Scientist: What kind of surface does the binder cover? The target is a transposase family protein from Ligilactobacillus hayakitensis, possibly just one domain of it, and the design is an 85-residue minibinder.

Target sequence: MSNNIKYITGIKDNHIVLDKSKDKFSEFVDFTVLNCVQNFNSPKRCPNCGFNMIKNGKTPQVLILCPKMAAKPLYMGIRKQKFICKNCHSTRVFPILGVEEHCSISNYVKQQIVVNFKRTTSMKDTAFEYSVSSNTVQRCLESTEDTLNRVKKSLPNAIA

Starting binder: SEYIIRFRFRGRRIIVIVAERRGGRIEVTIRAPSERDIRDIERIVRRVLRRLPGASQRRLASRIGYALFNRADNPRPYRITFRPN

Modelled complex:
Amino acid sequence: MSNNIKYITGIKDNHIVLDKSKDKFSEFVDFTVLNCVQNFNSPKRCPNCGFNMIKNGKTPQVLILCPKMAAKPLYMGIRKQKFICKNCHSTRVFPILGVEEHCSISNYVKQQIVVNFKRTTSMKDTAFEYSVSSNTVQRCLESTEDTLNRVKKSLPNAIA
Amino acid sequence: SEYIIRFRFRGRRIIVIVAERRGGRIEVTIRAPSERDIRDIERIVRRVLRRLPGASQRRLASRIGYALFNRADNPRPYRITFRPN
Repeated sequence: MSNNIKYITGIKDNHIVLDKSKDKFSEFVDFTVLNCVQNFNSPKRCPNCGFNMIKNGKTPQVLILCPKMAAKPLYMGIRKQKFICKNCHSTRVFPILGVEEHCSISNYVKQQIVVNFKRTTSMKDTAFEYSVSSNTVQRCLESTEDTLNRVKKSLPNAIA
Repeated sequence: SEYIIRFRFRGRRIIVIVAERRGGRIEVTIRAPSERDIRDIERIVRRVLRRLPGASQRRLASRIGYALFNRADNPRPYRITFRPN
């Protein structure tokens, strides 16, 4: 049920499925993990040489911050699919739609942080609400300001 | 009060206890079948402690539990239980 993952996490990537080797949710004292894997059914091409890449195991689980569930922080715990090119031996992991490379916070949560801060104008309260540091709130405000401006410009010109 | 983390590691039963003592001091105890197992688990626990100076008992128990969960042979049987004072 891939639609449940999208609703729970706000991450709209069709390659994310539940990790069948684990319970759907793992509960820890102050957070919950939704256990997922990245699943590709079609061939991936090597960006260096254009030959097919083959699957080369999965990464350890990484945590991506999602909106809270039942008043507790929720993470998507994702094992990404590793690939290797048989021709040039280059290795690659493909990104998750809605999560920037080298980032552990989903774009959906980044947007919610900015919206909540504009309503409350409190860096400390926003950081607490979303279980992130004040520096993370600041980075979200700086990095998503252009995204929010682009959406605003489009929405006034796009009458439903 | 104590959080008790029970799991298997390389077929061996491991227990890690995250206790809060008087004065708010956090004490972590590792019980394992061998000295080598203790050293392996201690390495994981110390990495978490270094990244979370001054963290509460609850936060440490959660993060230590997650780090150990990622190293357990099978997520089952993996348990965290709470024992109040």

Colleague: It covers a patch of strands and adjoining loops. The target's F28, V29, F31, V33 and L63 offer hydrophobic surface, with polar residues such as K22, D30 and Q61 alongside. The binder rests its second helix there. All the structures and binding effects here are computed estimates that no experiment has checked.

Scientist: Start in that helix. What does S62E do?

Colleague: Predicted binding is far weaker. The binder's S62 hydrogen-bonds to the backbone of target V29 and D30 and to the D30 side chain, and lies against F31. With glutamate, the binder has no reliable placement. A longer, negative side chain probably fits poorly so close to a backbone and an aspartate. The starting sequence remains the working design.

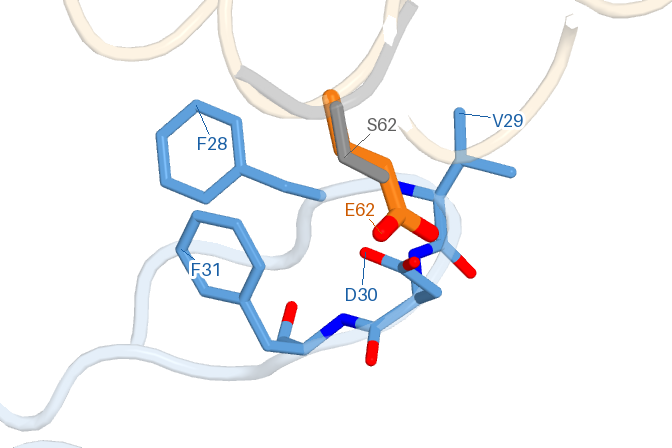
S62E beside target F28, V29, D30 and F31, with the old side chain gray, the new one orange and target residues blue. Here and below, any dashes link polar atoms that lie close in one sampled model; some don't hold up in repeat predictions, and the text doesn't count them.

Scientist: And G65R, about a turn along the helix?

Colleague: That mutant is far inferior by the score. The binder's G65 only grazes target F28, and with arginine there is no convincing bound arrangement. Glycine may leave room for the helix to approach the target, room that a large side chain would fill.

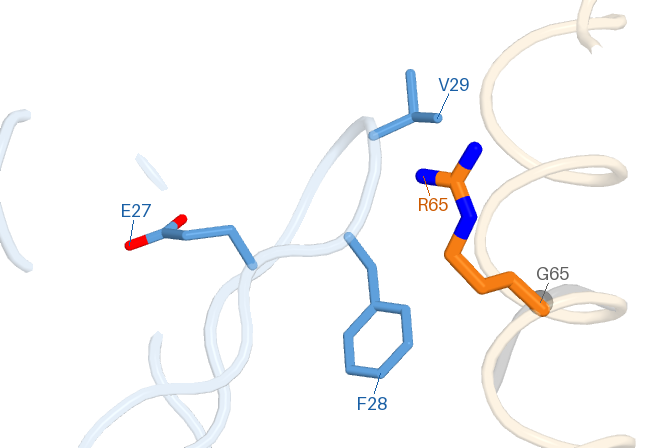
G65R near target E27, F28 and V29.

Scientist: What about Q57M, earlier in the same helix?

Colleague: Predicted binding is stronger, and this becomes the working design. Neither side chain has a lasting contact with the target, but other contacts rearrange. Binder S62 trades its backbone hydrogen bonds to target V29 and D30 for one to F28, and leaves F31. Binder F69 gains contact with target N35, and binder N70 bonds to the backbone of target Q61. Methionine suits a helix and may adjust how this one sits, though that is an inference.

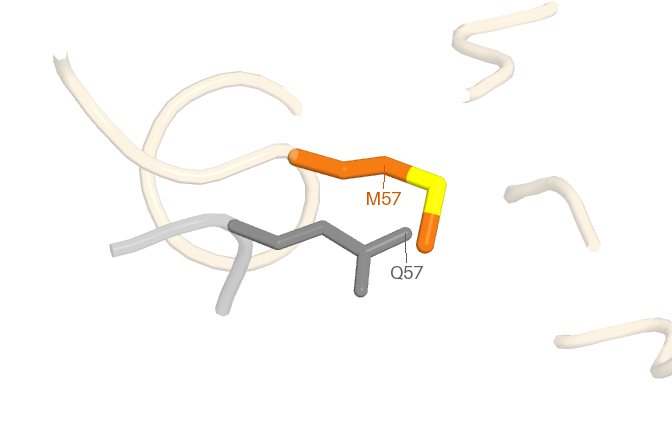
Q57M, with no target residue near enough to show.

Scientist: How does I80R in the fourth strand fare?

Colleague: It makes predicted binding much weaker. Binder I80 rests against target F28 and V29, whereas the arginine mutant has no dependable pose. Putting a charge where a branched hydrocarbon meets two hydrophobic residues is a likely cause.

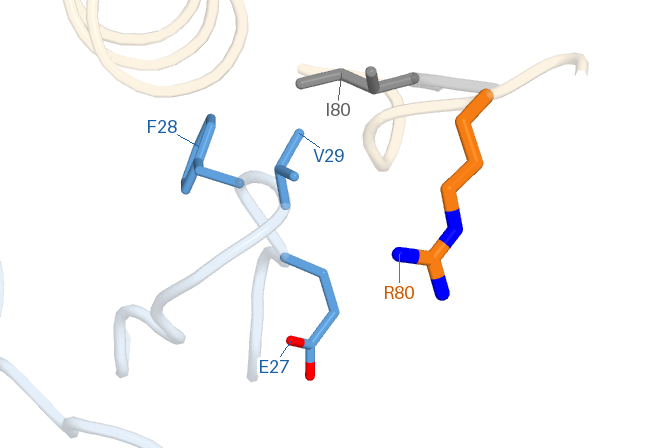
I80R beside target E27, F28 and V29.

Scientist: Does reversing a charge in the second strand, with R13E, matter?

Colleague: By the score, the mutant is far inferior. Binder R13 has no persistent target contact, yet with glutamate the complex is no longer modeled with confidence. The contacts don't explain this; an effect on the binder's fold or overall charge is possible.

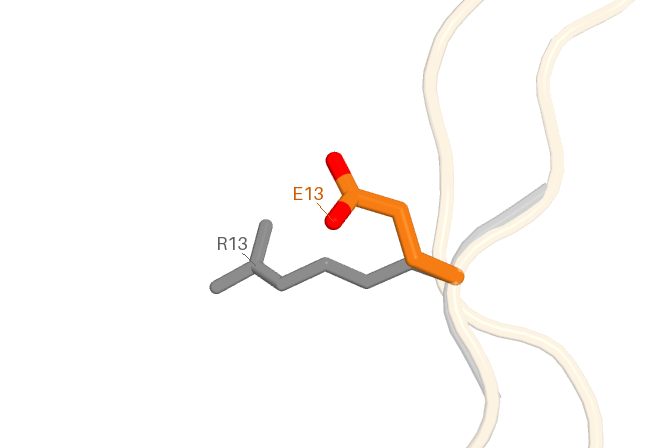
R13E, with no target residue within drawing range.

Scientist: What happens with V28I in the binder's third strand, together with R71E in its second helix?

Colleague: The pair is superior by the score, so both join Q57M in the working design. Neither position holds a target contact before or after. Internal packing or a less positive surface might contribute, but the interface offers no explanation, and neither substitution can be credited alone.

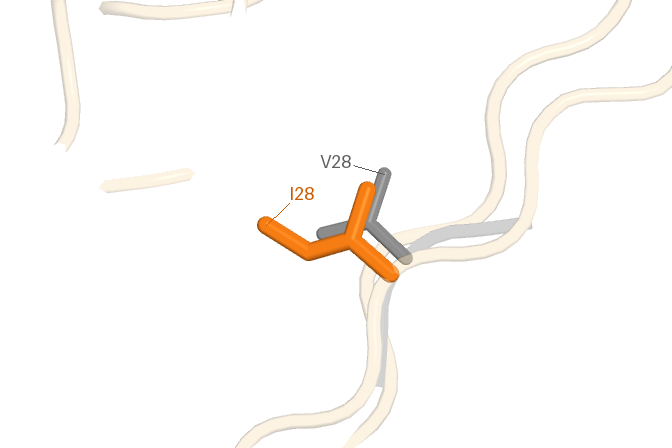
The binder's V28I, with no target residue close enough to appear.

Scientist: And R76E with Y78H, in the loop after that helix?

Colleague: Predicted binding is about the same. Binder R76 bonds to the backbone of target S21, leans on K22 and forms a salt bridge with D23, all of which glutamate gives up. Binder H78 keeps the tyrosine's contact with target F28 and adds a hydrogen bond to the E27 backbone. Binder S62 also switches its backbone bonding from target F28 back to V29 and D30. Gains and losses may cancel, and neither substitution is kept.

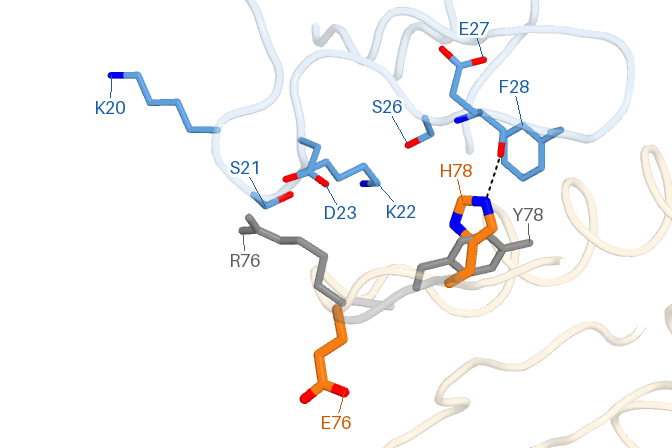
R76E and Y78H with target residues including S21, K22, D23, E27 and F28.

Scientist: Back in the second helix, what does F69N do?

Colleague: Far weaker binding is predicted. The ring of binder F69 lies against target K22, S26, F28 and N35, and with asparagine no trustworthy pose emerges. A small polar amide presumably cannot replace that broad packing surface.

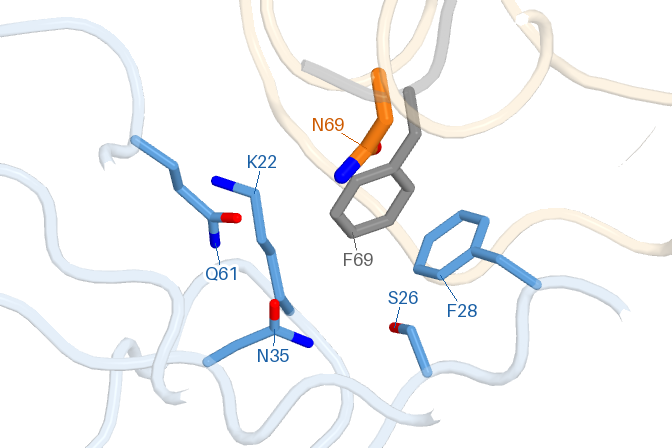
F69N among target K22, S26, F28, N35 and Q61.

Scientist: What about Y78P in the loop?

Colleague: Predicted binding is far stronger, and the working design takes it on. The tyrosine lay against target F28, while proline hardly reaches it. Elsewhere, binder P75 gains a backbone-to-backbone hydrogen bond with target D23, and binder S62 bonds to the backbone of target V29 and D30 in place of F28. That S62 switch also appeared in the mutant carrying histidine here, without a net gain. Proline restricts the backbone, so a likelier explanation is that it holds the loop in a shape that suits the target.

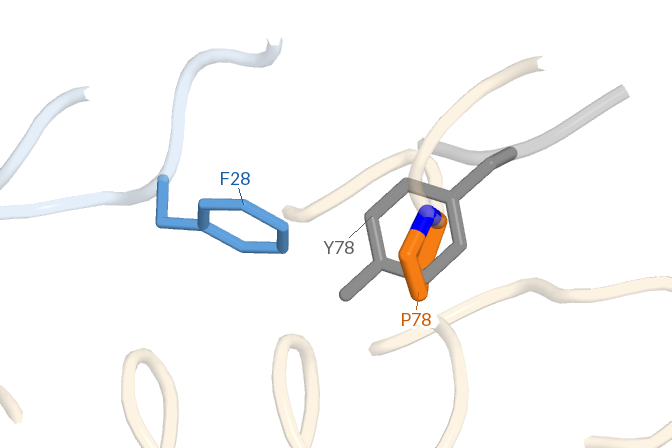
Y78P beside target F28.

Scientist: How does R58K in the second helix compare?

Colleague: It is about level by the score, so arginine stays. Binder R58 both touches target V29 and hydrogen-bonds to its backbone. Lysine keeps only the packing, which suggests that this hydrogen bond adds little.

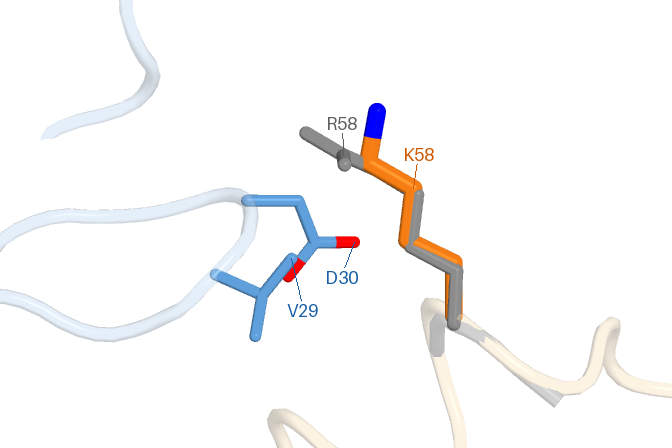
R58K near target V29 and D30.

Scientist: And R63E, further along?

Colleague: Here predicted binding is weaker. Binder R63 lies against target F31 and hydrogen-bonds to Y75; glutamate retains only the F31 contact, and the binder shifts. Binder R58 gains a salt bridge with target D30, while binder S62 moves its packing from target V29 to F31 and loses its bond to the D30 side chain. The bond between binder P75 and target D23 goes too. Arginine's reach to target Y75 may help set the binder's position.

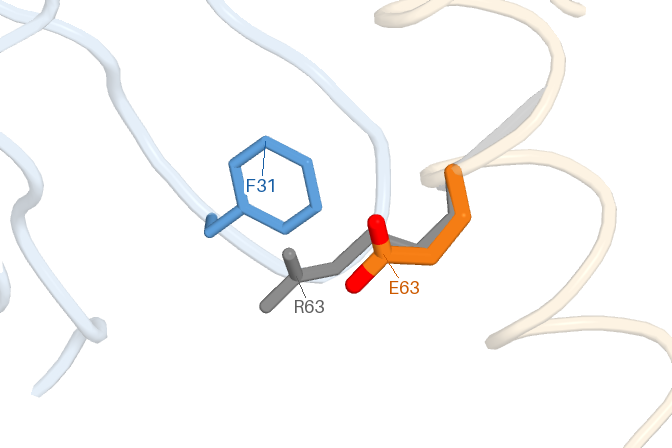
R63E beside target F31.

Scientist: What does P77Q do in the loop?

Colleague: It leaves predicted binding essentially unchanged and isn't adopted. The pose moves, but glutamine meets target S26 and F28 as proline did. Those contacts apparently don't require the proline ring.

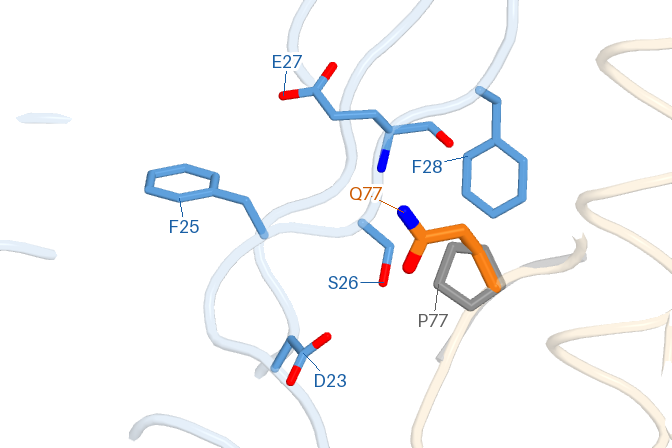
P77Q with target D23, F25, S26, E27 and F28.

Scientist: Suppose the helix carries both R58I and S62R?

Colleague: That mutant is far inferior by the score. In the working design, binder R58 and S62 both touch target V29 and bond to its backbone, and the serine also bonds to target D30. The mutant cannot be placed with confidence. Crowding at binder position 62 would fit the S62E result, but the isoleucine could contribute as well.

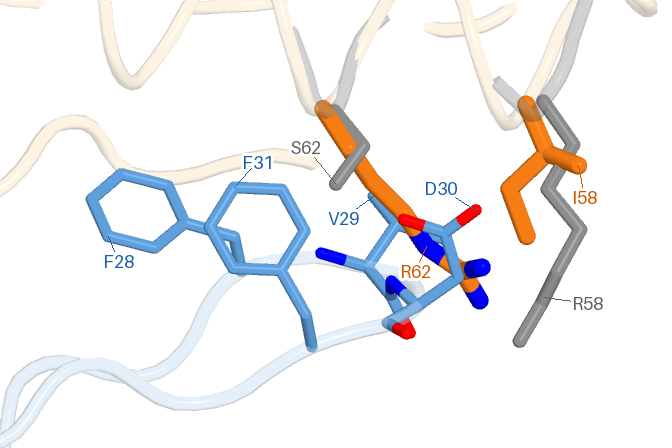
R58I and S62R near target F28, V29, D30 and F31.

Scientist: What about removing a loop charge with D73N?

Colleague: There is little difference in predicted binding, and aspartate is retained. Binder D73 forms salt bridges with target K22 and R79 but sits near the negative D19. Asparagine makes just a hydrogen bond to K22. Relief from repulsion may offset the lost attraction.

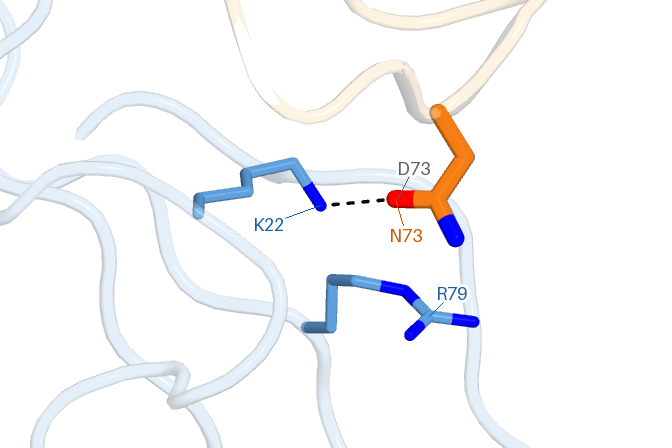
D73N beside target K22 and R79.

Scientist: How do Y66M in the helix and I80L in the fourth strand do together?

Colleague: They give much weaker predicted binding. Binder Y66 nestles against target F28, F31, V33 and L63 and hydrogen-bonds to Q61, while binder I80 touches target V29. With both replaced, the binding position is uncertain. Methionine lacks tyrosine's ring and hydroxyl, which makes it a plausible cause, although its effect cannot be separated from leucine's.

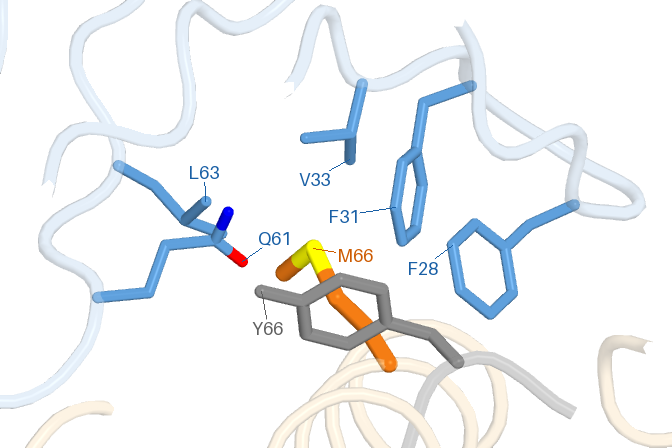
Y66M among target F28, F31, V33, Q61 and L63.

Scientist: And the helix neighbors, F69W with N70D?

Colleague: By the score, this pair is far inferior. Tryptophan keeps the phenylalanine's contacts with target K22, S26 and F28. Binder N70 rested on target Q61 and bonded to its backbone, whereas aspartate scarcely meets it. Binder D73 loses both its salt bridge to target R79 and its closeness to D19, and binder P75 loses its bond to target D23. The loop seems disturbed, but this mutant doesn't show which substitution is responsible.

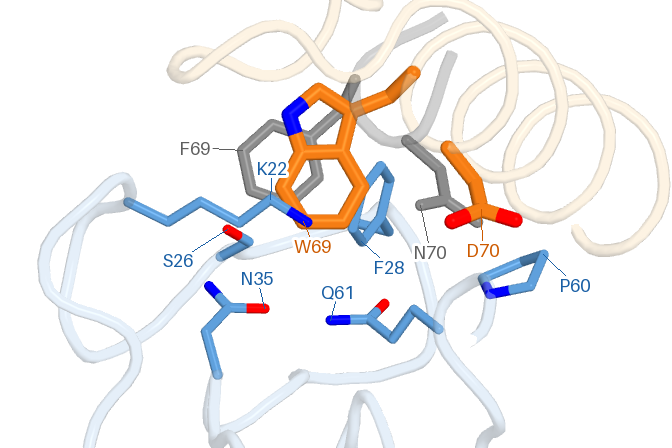
F69W and N70D with target K22, S26, F28, N35, P60 and Q61.

Scientist: Then what does N70D do alone?

Colleague: Predicted binding is again far weaker. The binder shifts, with aspartate touching target P60 and Q61 and still bonding to the Q61 backbone, while binder F69 picks up target N35. Those contacts don't account for so large a loss; the cost of partly burying a negative charge might. Since aspartate alone is so unfavorable, the preceding pair says little about tryptophan.

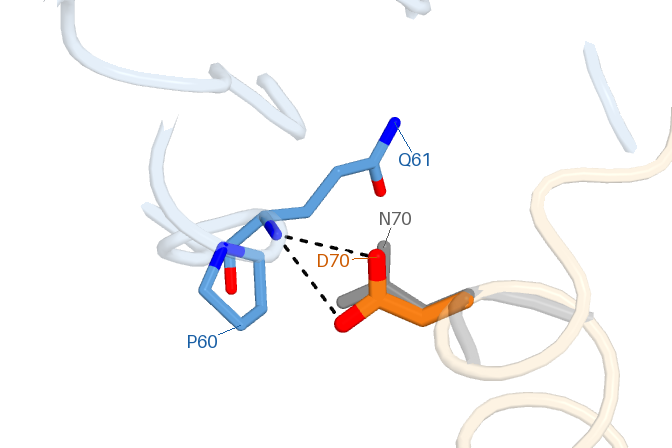
N70D beside target P60 and Q61.

Scientist: What about Y3E in the first strand with D73E in the loop?

Colleague: The result is far inferior by the score. Binder Y3 lies against target V29, a contact that glutamate fails to hold. At binder position 73, the longer acid keeps the salt bridge to target R79 but loses the one to K22. The tolerance of D73N points toward the lost tyrosine packing, though neither substitution is tested alone.

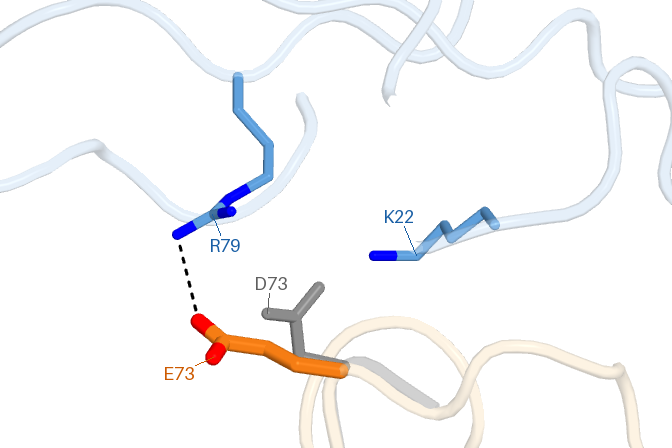
D73E near target K22 and R79.

Scientist: Which design comes out best overall?

Colleague: The one carrying V28I, Q57M, R71E and Y78P. Its predicted binding is far stronger than the starting design's, and its interface is modeled with confidence.

Final binder: SEYIIRFRFRGRRIIVIVAERRGGRIEITIRAPSERDIRDIERIVRRVLRRLPGASMRRLASRIGYALFNEADNPRPPRITFRPN

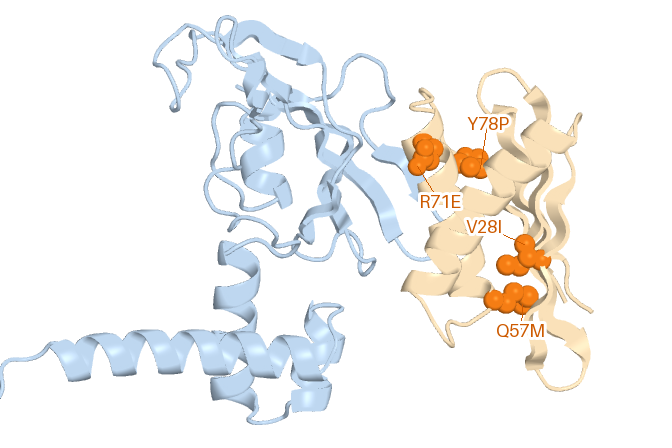
The whole final complex, with the target pale blue, the binder pale orange and side chains that differ from the start as orange spheres.

Scientist: So what does this target want from a binder?

Colleague: The predictions favor a helix that presents aromatic side chains, with binder Y66 over target F28, F31, V33 and L63, and binder F69 against target K22, S26 and F28. Binder Y3 and I80 add hydrophobic cover for target V29. Along the binder's helix, they favor a small hydrogen-bonding serine at 62, glycine at 65, arginine at 63 reaching target Y75, and a neutral amide at 70 beside target Q61. In the binder's loop, they favor proline at 78, probably for its effect on backbone shape.

The binder tolerates lysine at 58, asparagine at 73 and glutamine at 77. Positions without target contacts count too, with M57, the I28 and E71 pair, and retention of R13 all favored. The predictions argue against long charged side chains at binder positions 62 and 65, acids at 63 and 70, and polar or charged replacements for the side chains that cover target F28 and V29.